# Substitutions in a minibinder against a Desulfovibrio C4 zinc finger protein

The target is the topoisomerase DNA-binding C4 zinc finger domain-containing protein from Desulfovibrio, possibly a single domain of it.

Target sequence: MGSPADVACPTCPKCGALLRLKSGSRGTFWSCSKYPDCAFTADDVEGQPLLKQCPECHSYLRYGANAIGPFTACYVKEKHADGQVHFFDNEGNPQQGLPPLPEAKGTFTCPECRNNLKYFRVKKGPNKGHMCFGCFESEKHSDNQPHFFADKGGAPVF

Starting binder sequence, 70 residues: QIEFFINYDKKNKHLIIIRYDDDPPKGYGGRLDLIPMNVPEEEVKKIKSYSKEKLEKMFKAIDNGESVLR

The predicted pose of the binder on its target:
């Protein structure tokens, strides 16, 4: 059986020219061979250009990955009835938001500025995927920096 | 060109801050990134009022995953 992969030369949906796989500082992506006359780009997903379109507004989807895994989204929210960014799984099915985060055991405040701590998942490093508390009111801190506190069972370690 | 979008998922009480970079650095297109947070609804207004600069600092700080512990 002849495989379509033997002619895997994807074409730009905007102008019909070939797309070319390129490497950049943030990873691989696909670019129209007629750049700069055609500036179309697509994210790279496992060696293929992401050419899926939002079912509502038909804008091309963008790929991202974070501590909770890969996702695709349509960020053209002004064209959406609910005015929001729409998320999709790798199969193109709508995701109704992200998986729930663990709940903190209560409301906790920054020891310096008394603003509420935000509870979120670490994106990089040895604690990737673990929860963390942070205060991002940098301008109210003497060091002008955000402050982070480790999570222990849903409560910050000060 | 960096743009920020904020979704609030009332069912799960999740706020999602989405960062999109549509300025192509040296042959690279935009890539989505996001930070989901567990926040009470009253914090949503506050976060929506954050400047682009503050949101960018926030992403960079979380992206590093490490901080000065206090």

All structures and outcomes described here were computed by a structure prediction model, and none has been confirmed by experiment.

## 1. N38→V

The first trial replaced a polar residue in the binder's strand 4 with a branched, nonpolar one, N38→V. It was predicted to be beneficial, and V38 was carried forward into the parent sequence. In the starting design, N38 lay against the target's Y119 and paired with it backbone to backbone. V38 kept both interactions and added contact with the target's L101. A likely reason is that a nonpolar side chain suits the space between L101 and Y119 better than a polar amide does.

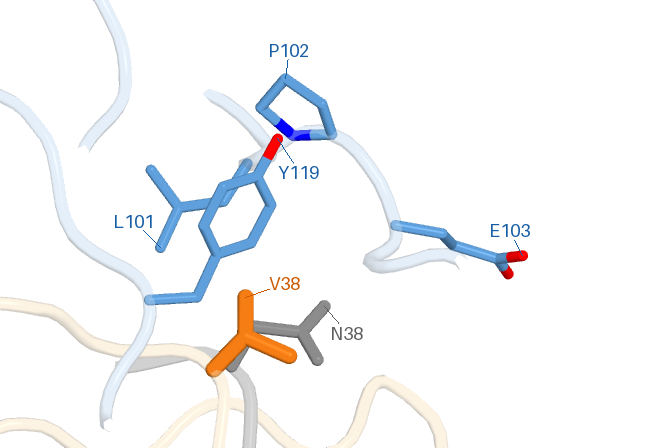
N38→V in close-up, with the old side chain gray, the new one orange and the target's L101, P102, E103 and Y119 blue. The close-ups each come from a single predicted structure, whose polar contacts are dashed; some don't hold up in repeat predictions, and the text doesn't count them.

## 2. P24→D with K26→D

Two substitutions were made together in the loop before strand 3 of the binder: P24→D and K26→D. The pair was a poorer predicted binder than the parent sequence, which stayed unchanged. On paper the new contacts looked attractive. D24 formed a salt bridge with the target's R26, and D26 hydrogen-bonded to the target's S25 and touched G24 and F29. Elsewhere, however, binder R31 lost its salt bridge with the target's D43, and binder Y8 lost a backbone hydrogen bond to Q84. Those losses may have outweighed the gains, but the contacts do not settle it, nor do they separate the two substitutions.

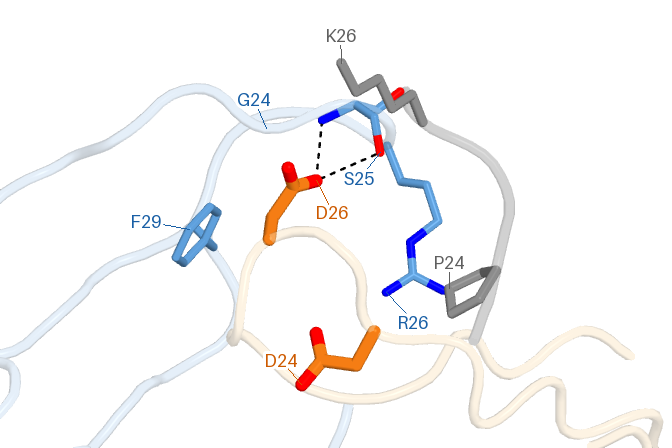
P24→D and K26→D in close-up, with the old binder laid onto the new pose and the target's G24, S25, R26 and F29 shown.

## 3. G29→R

This trial put a long, positively charged side chain on the binder's short strand 3, G29→R. The effect was predicted to be neutral, and the parent sequence kept its glycine. G29 had come close to the target's Y63 and G64 without engaging either one firmly. R29 rested against Y63 but made no salt bridge or hydrogen bond to the target. With its charge unpaired, the arginine probably had little to offer beyond that one contact.

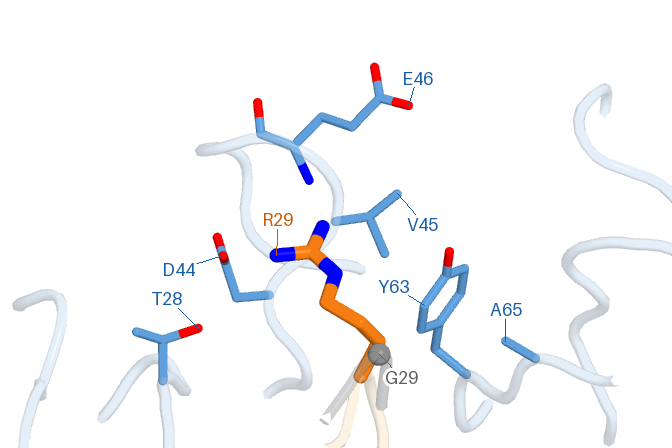
G29→R in close-up, with the target's T28, D44, V45, E46, Y63 and A65 shown.

## 4. P36→E

Next came P36→E, in strand 4 of the binder, two residues before V38. Predicted affinity increased, and E36 joined V38 in the parent sequence. P36 had made only slight contact with the target's L98, L101 and F120. E36 lay against L98 and L101, formed a salt bridge with the target's R121, and paired with R121 through the backbone as well. The gain plausibly came from giving R121 an opposite charge, together with a backbone link that had been absent with proline.

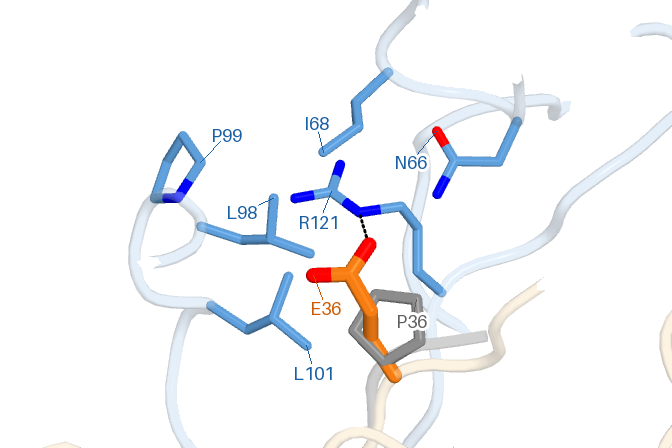
P36→E in close-up, with the target's N66, I68, L98, P99, L101 and R121 shown.

## 5. E36→L

The same position was then tested with a nonpolar residue, E36→L. This was predicted to be strongly deleterious, so E36 stayed. L36 still touched the target's L98 and L101, but every interaction with R121 disappeared: the salt bridge, the backbone pairing and the side-chain contact. Leucine carries no charge to answer an arginine, which is the simplest explanation for the large drop. Grease against L98 and L101 was evidently not enough by itself in the model.

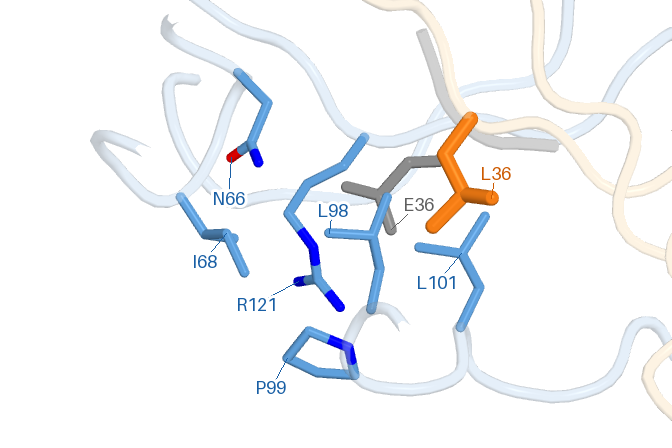
E36→L in close-up, with the target's N66, I68, L98, P99, L101 and R121 shown.

## 6. V38→A

V38→A trimmed the side chain introduced in the first trial while leaving it nonpolar. The predicted effect was neutral, and the parent sequence retained valine. A38 kept the backbone pairing with the target's Y119 and the contact with L101, but its side chain no longer reached E103 or Y119. Since alanine did about as well as valine, while asparagine had done worse, the lack of polarity at this position may matter more than the exact size.

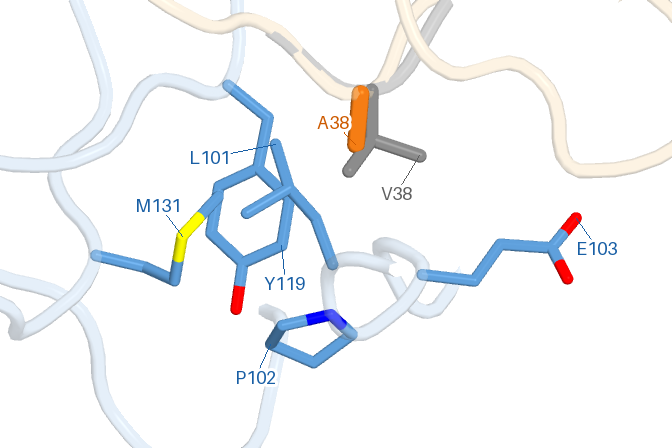
V38→A in close-up, with the target's L101, P102, E103, Y119 and M131 shown.

## 7. I47→E

In helix 1 of the binder, I47→E exchanged a nonpolar side chain for an acidic one. Predicted affinity was essentially unchanged, and I47 was kept. The isoleucine had rested against the target's K118, whereas E47 formed a salt bridge with that same lysine. A lysine offers both a greasy chain and a positive charge, so either kind of partner can plausibly satisfy it. Small losses elsewhere, including contact between binder M37 and the target's F136, may have offset any benefit from the new charge pair.

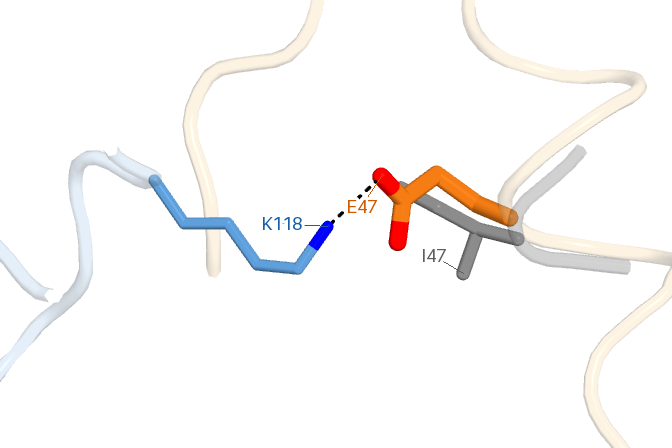
I47→E in close-up, with the target's K118 shown.

## 8. I18→P

I18→P placed a proline in the middle of the binder's strand 2. It was predicted to be deleterious, and the parent sequence did not change. I18 had sat against the target's V85 and F87, while P18 touched only V85. At the far end of the chain, binder R70 also lost its salt bridge with D143 and its hydrogen bond to H147. The likely local cause is that proline fills less of the nonpolar surface around F87 and fits poorly within a strand.

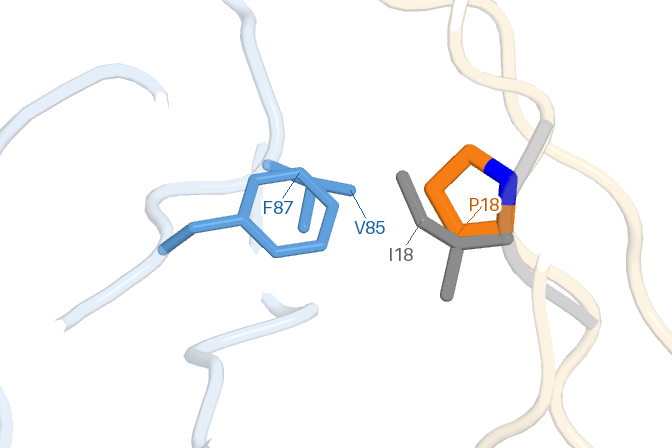
I18→P in close-up, with the target's V85 and F87 shown.

## 9. D21→E

D21→E, near the end of strand 2, lengthened an acidic side chain by one carbon without altering its charge. The substitution was predicted to be neutral, and D21 remained. D21 had formed a salt bridge with the target's R26, and E21 held no steady contact with the target at all. That a lost salt bridge cost so little suggests that this one contributed little to predicted binding.

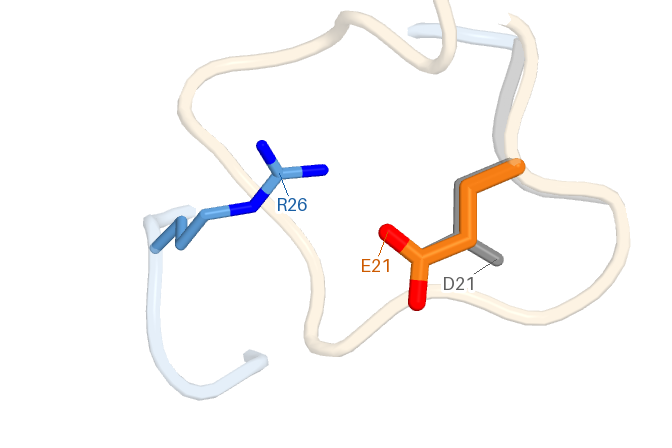
D21→E in close-up, with the target's R26 shown.

## 10. Y20→K with G29→R

This trial combined Y20→K in strand 2 with G29→R in strand 3, the latter already tried in an earlier parent sequence. The pair was a better predicted binder, and both K20 and R29 were carried forward. Y20 had contacted the target's R62 and Y75. K20 kept Y75 but brought a positive charge near R62, which is unfavorable in itself. R29 now did far more than in its first test: it formed a salt bridge with the target's D43, hydrogen-bonded to T41, and lay against F29, A42 and R62. The gain probably owes something to the pairing with D43. Still, K20 was never tested alone, and the earlier R29 trial predated E36, so the credit cannot be divided.

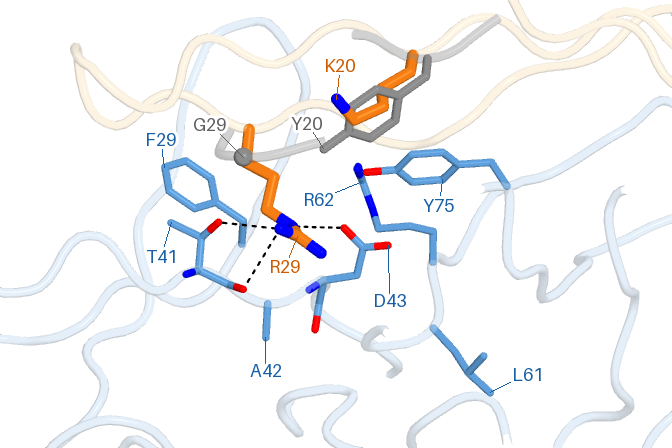
Y20→K and G29→R in close-up, with the target's F29, T41, A42, D43, L61, R62 and Y75 shown.

## 11. L32→F

L32→F introduced an aromatic ring at the start of the binder's strand 4. It was a poorer predicted binder, and L32 was retained. L32 had nestled against the target's R62 and F71 and paired with Y63 through the backbone. F32 turned to R62 and Y75 instead, losing both F71 and the backbone pairing. The bulkier ring probably did not fit the space that leucine had filled.

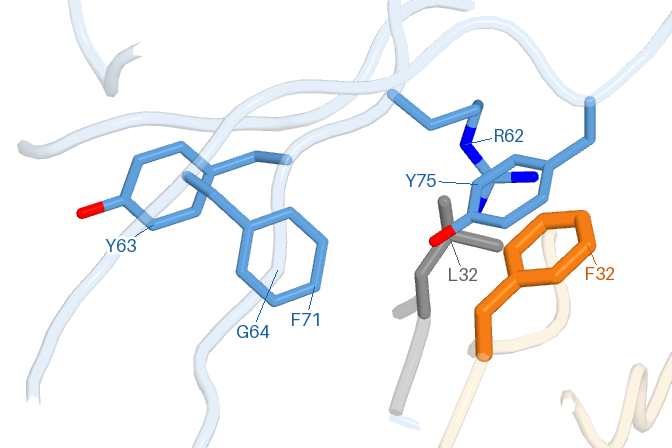
L32→F in close-up, with the target's R62, Y63, G64, F71 and Y75 shown.

## 12. N12→Y

N12→Y put a large aromatic side chain in the loop between the binder's first two strands. The outcome was predicted to be neutral, and N12 stayed. Both residues touched the target's P100 and nothing else there. Although aromatic rings often sit well against proline, the larger surface brought no predicted gain, perhaps because this loop meets so little of the target.

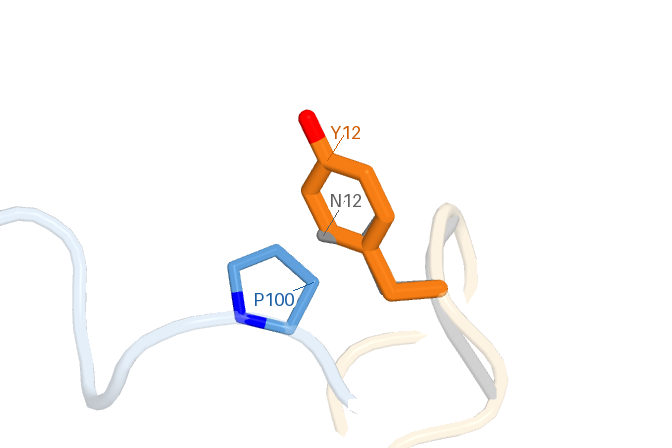
N12→Y in close-up, with the target's P100 shown.

## 13. F5→L

In strand 1 of the binder, F5→L removed an aromatic ring but kept the side chain nonpolar. Predicted affinity decreased, and the parent sequence kept F5. The contact list alone would not have foretold this: L5 still met the target's Y75 and even gained K77. Leucine's smaller, nonaromatic side chain may simply be a weaker partner for the ring of Y75.

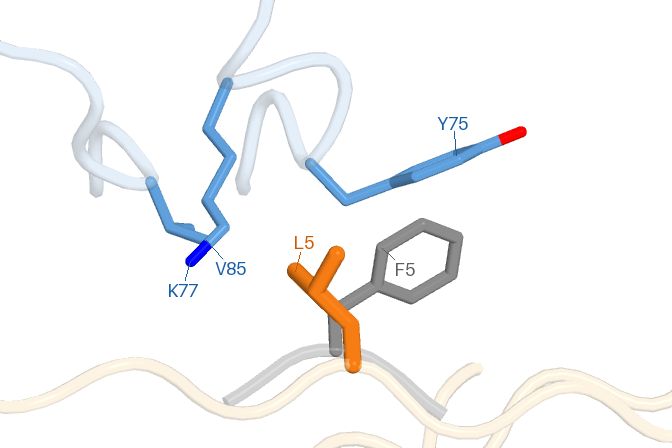
F5→L in close-up, with the target's Y75, K77 and V85 shown.

## 14. D63→Q

D63→Q, in helix 2 of the binder, replaced an acid with a neutral amide of similar character but greater length. It was predicted to be deleterious, and D63 was kept. D63 had formed a salt bridge with the target's K123 and rested against K124. Q63 touched K123 without a salt bridge and lost K124. The missing negative charge, next to two lysines, is the probable reason.

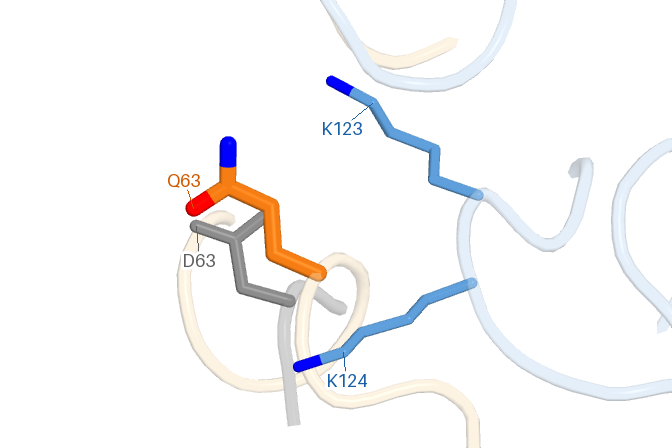
D63→Q in close-up, with the target's K123 and K124 shown.

## 15. I16→R

I16→R set a long, charged side chain in the binder's strand 2, facing a greasy part of the target. The prediction was strongly deleterious, and I16 remained. I16 had contacted both F87 and L98 of the target. R16 kept F87, lost L98 and found no acidic partner. Burying an unpaired charge against nonpolar residues is likely to be costly, which fits the size of the drop.

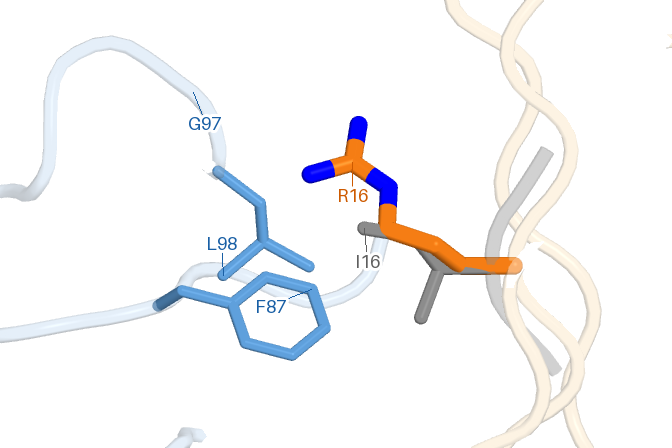
I16→R in close-up, with the target's F87, G97 and L98 shown.

## 16. R29→S with D63→Q

Here R29→S was combined with D63→Q, the helix 2 substitution already seen alone. Together they made a poorer predicted binder, and the parent sequence was left as it was. S29 lost every steady contact that R29 had made, including the salt bridge with the target's D43 and the hydrogen bonds to T41. Q63 again lacked the salt bridge with K123. Because D63→Q was deleterious by itself, this result does not show how much R29→S contributed.

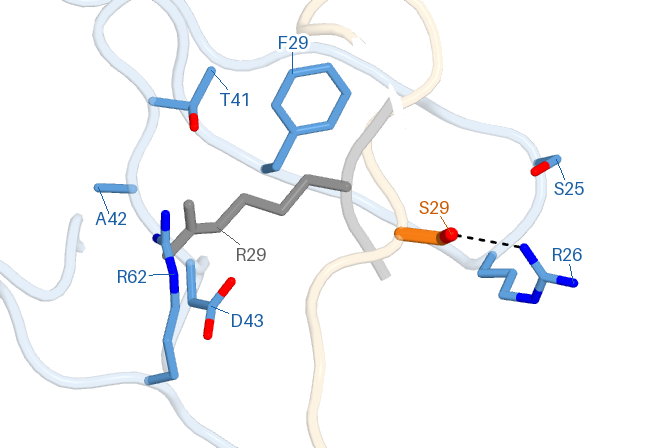
R29→S in close-up, with the target's S25, R26, F29, T41, A42, D43 and R62 shown.

## 17. D63→P

D63→P returned to the same helical position with a rigid, uncharged residue. Predicted affinity fell sharply, and D63 was kept once more. P63 still touched the target's K124 but lost the salt bridge with K123. Farther along the binder, L69 lost contact with F149, and R70 lost its salt bridge with D143. Loss of the acid is a likely factor, as with glutamine, and proline's tendency to disrupt helices may have added to it.

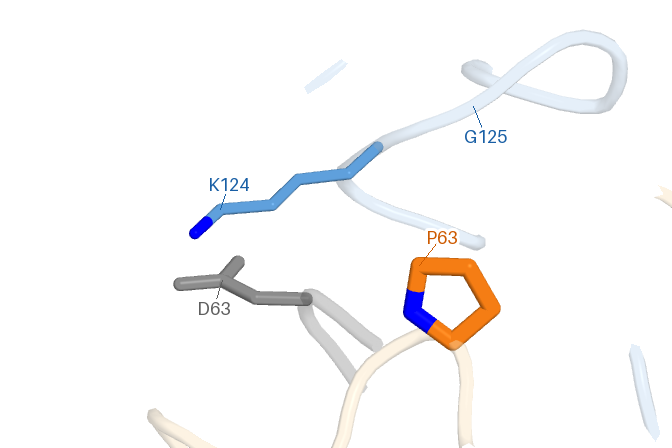
D63→P in close-up, with the old binder laid onto the new pose and the target's K124 and G125 shown.

## 18. N12→F with I47→P

The last trial joined N12→F in the first loop with I47→P in helix 1. The pair was predicted to be strongly deleterious, so neither was adopted. F12 touched the target's P100, just as N12 had, while P47 lost the contact with K118. Binder K13 also lost its salt bridge with the target's E103. Proline within a helix is the likelier culprit, since tyrosine at position 12 had been neutral, but neither substitution was tested alone.

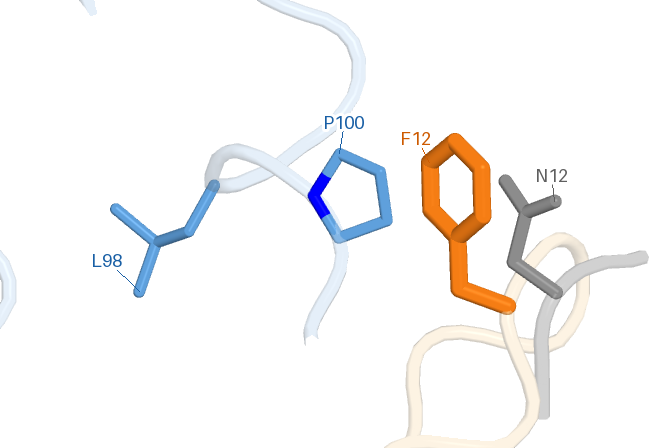
N12→F in close-up, with the target's L98 and P100 shown.

## The final design

The best design overall was the parent sequence left by trial 10. It carried Y20→K, G29→R, P36→E and N38→V, and it was a far better predicted binder than the starting design.

Final binder sequence: QIEFFINYDKKNKHLIIIRKDDDPPKGYRGRLDLIEMVVPEEEVKKIKSYSKEKLEKMFKAIDNGESVLR

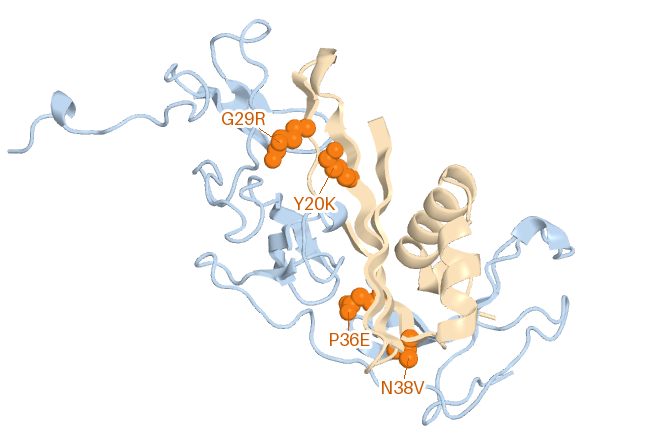
The whole final complex, with the target pale blue, the binder pale orange and the side chains that differ from the start shown as orange spheres.

## What this target wants from a binder

The predictions favor a strand 4 that matches its neighbors on the target residue by residue. Position 36 wants an acid to meet R121, and neither proline nor leucine served as well. Position 38 wants a small or medium nonpolar side chain near L101, with valine and alanine about equal and asparagine poorer. Position 32 favors leucine over phenylalanine.

Strands 1 and 2 supply the greasy contacts. The predictions favor isoleucine at 16 and 18, against F87 and its neighbors, and phenylalanine at 5, against Y75. A charge at 16 or a proline at 18 is best avoided.

In helix 2, D63 answers K123, and both uncharged replacements did worse. Arginine at 29 can reach D43 and T41, but its benefit appeared only alongside K20, so the two are best treated as a pair.

Other positions look more tolerant. Tyrosine at 12, glutamate at 21 and glutamate at 47 were all predicted to be neutral. Prolines in the binder's strands and helices are a poor bet, though the evidence at position 47 is tangled with a second substitution. Finally, a new salt bridge is no guarantee of gain: the acids at 24 and 26 made fresh polar contacts, and the pair was still predicted to bind less well.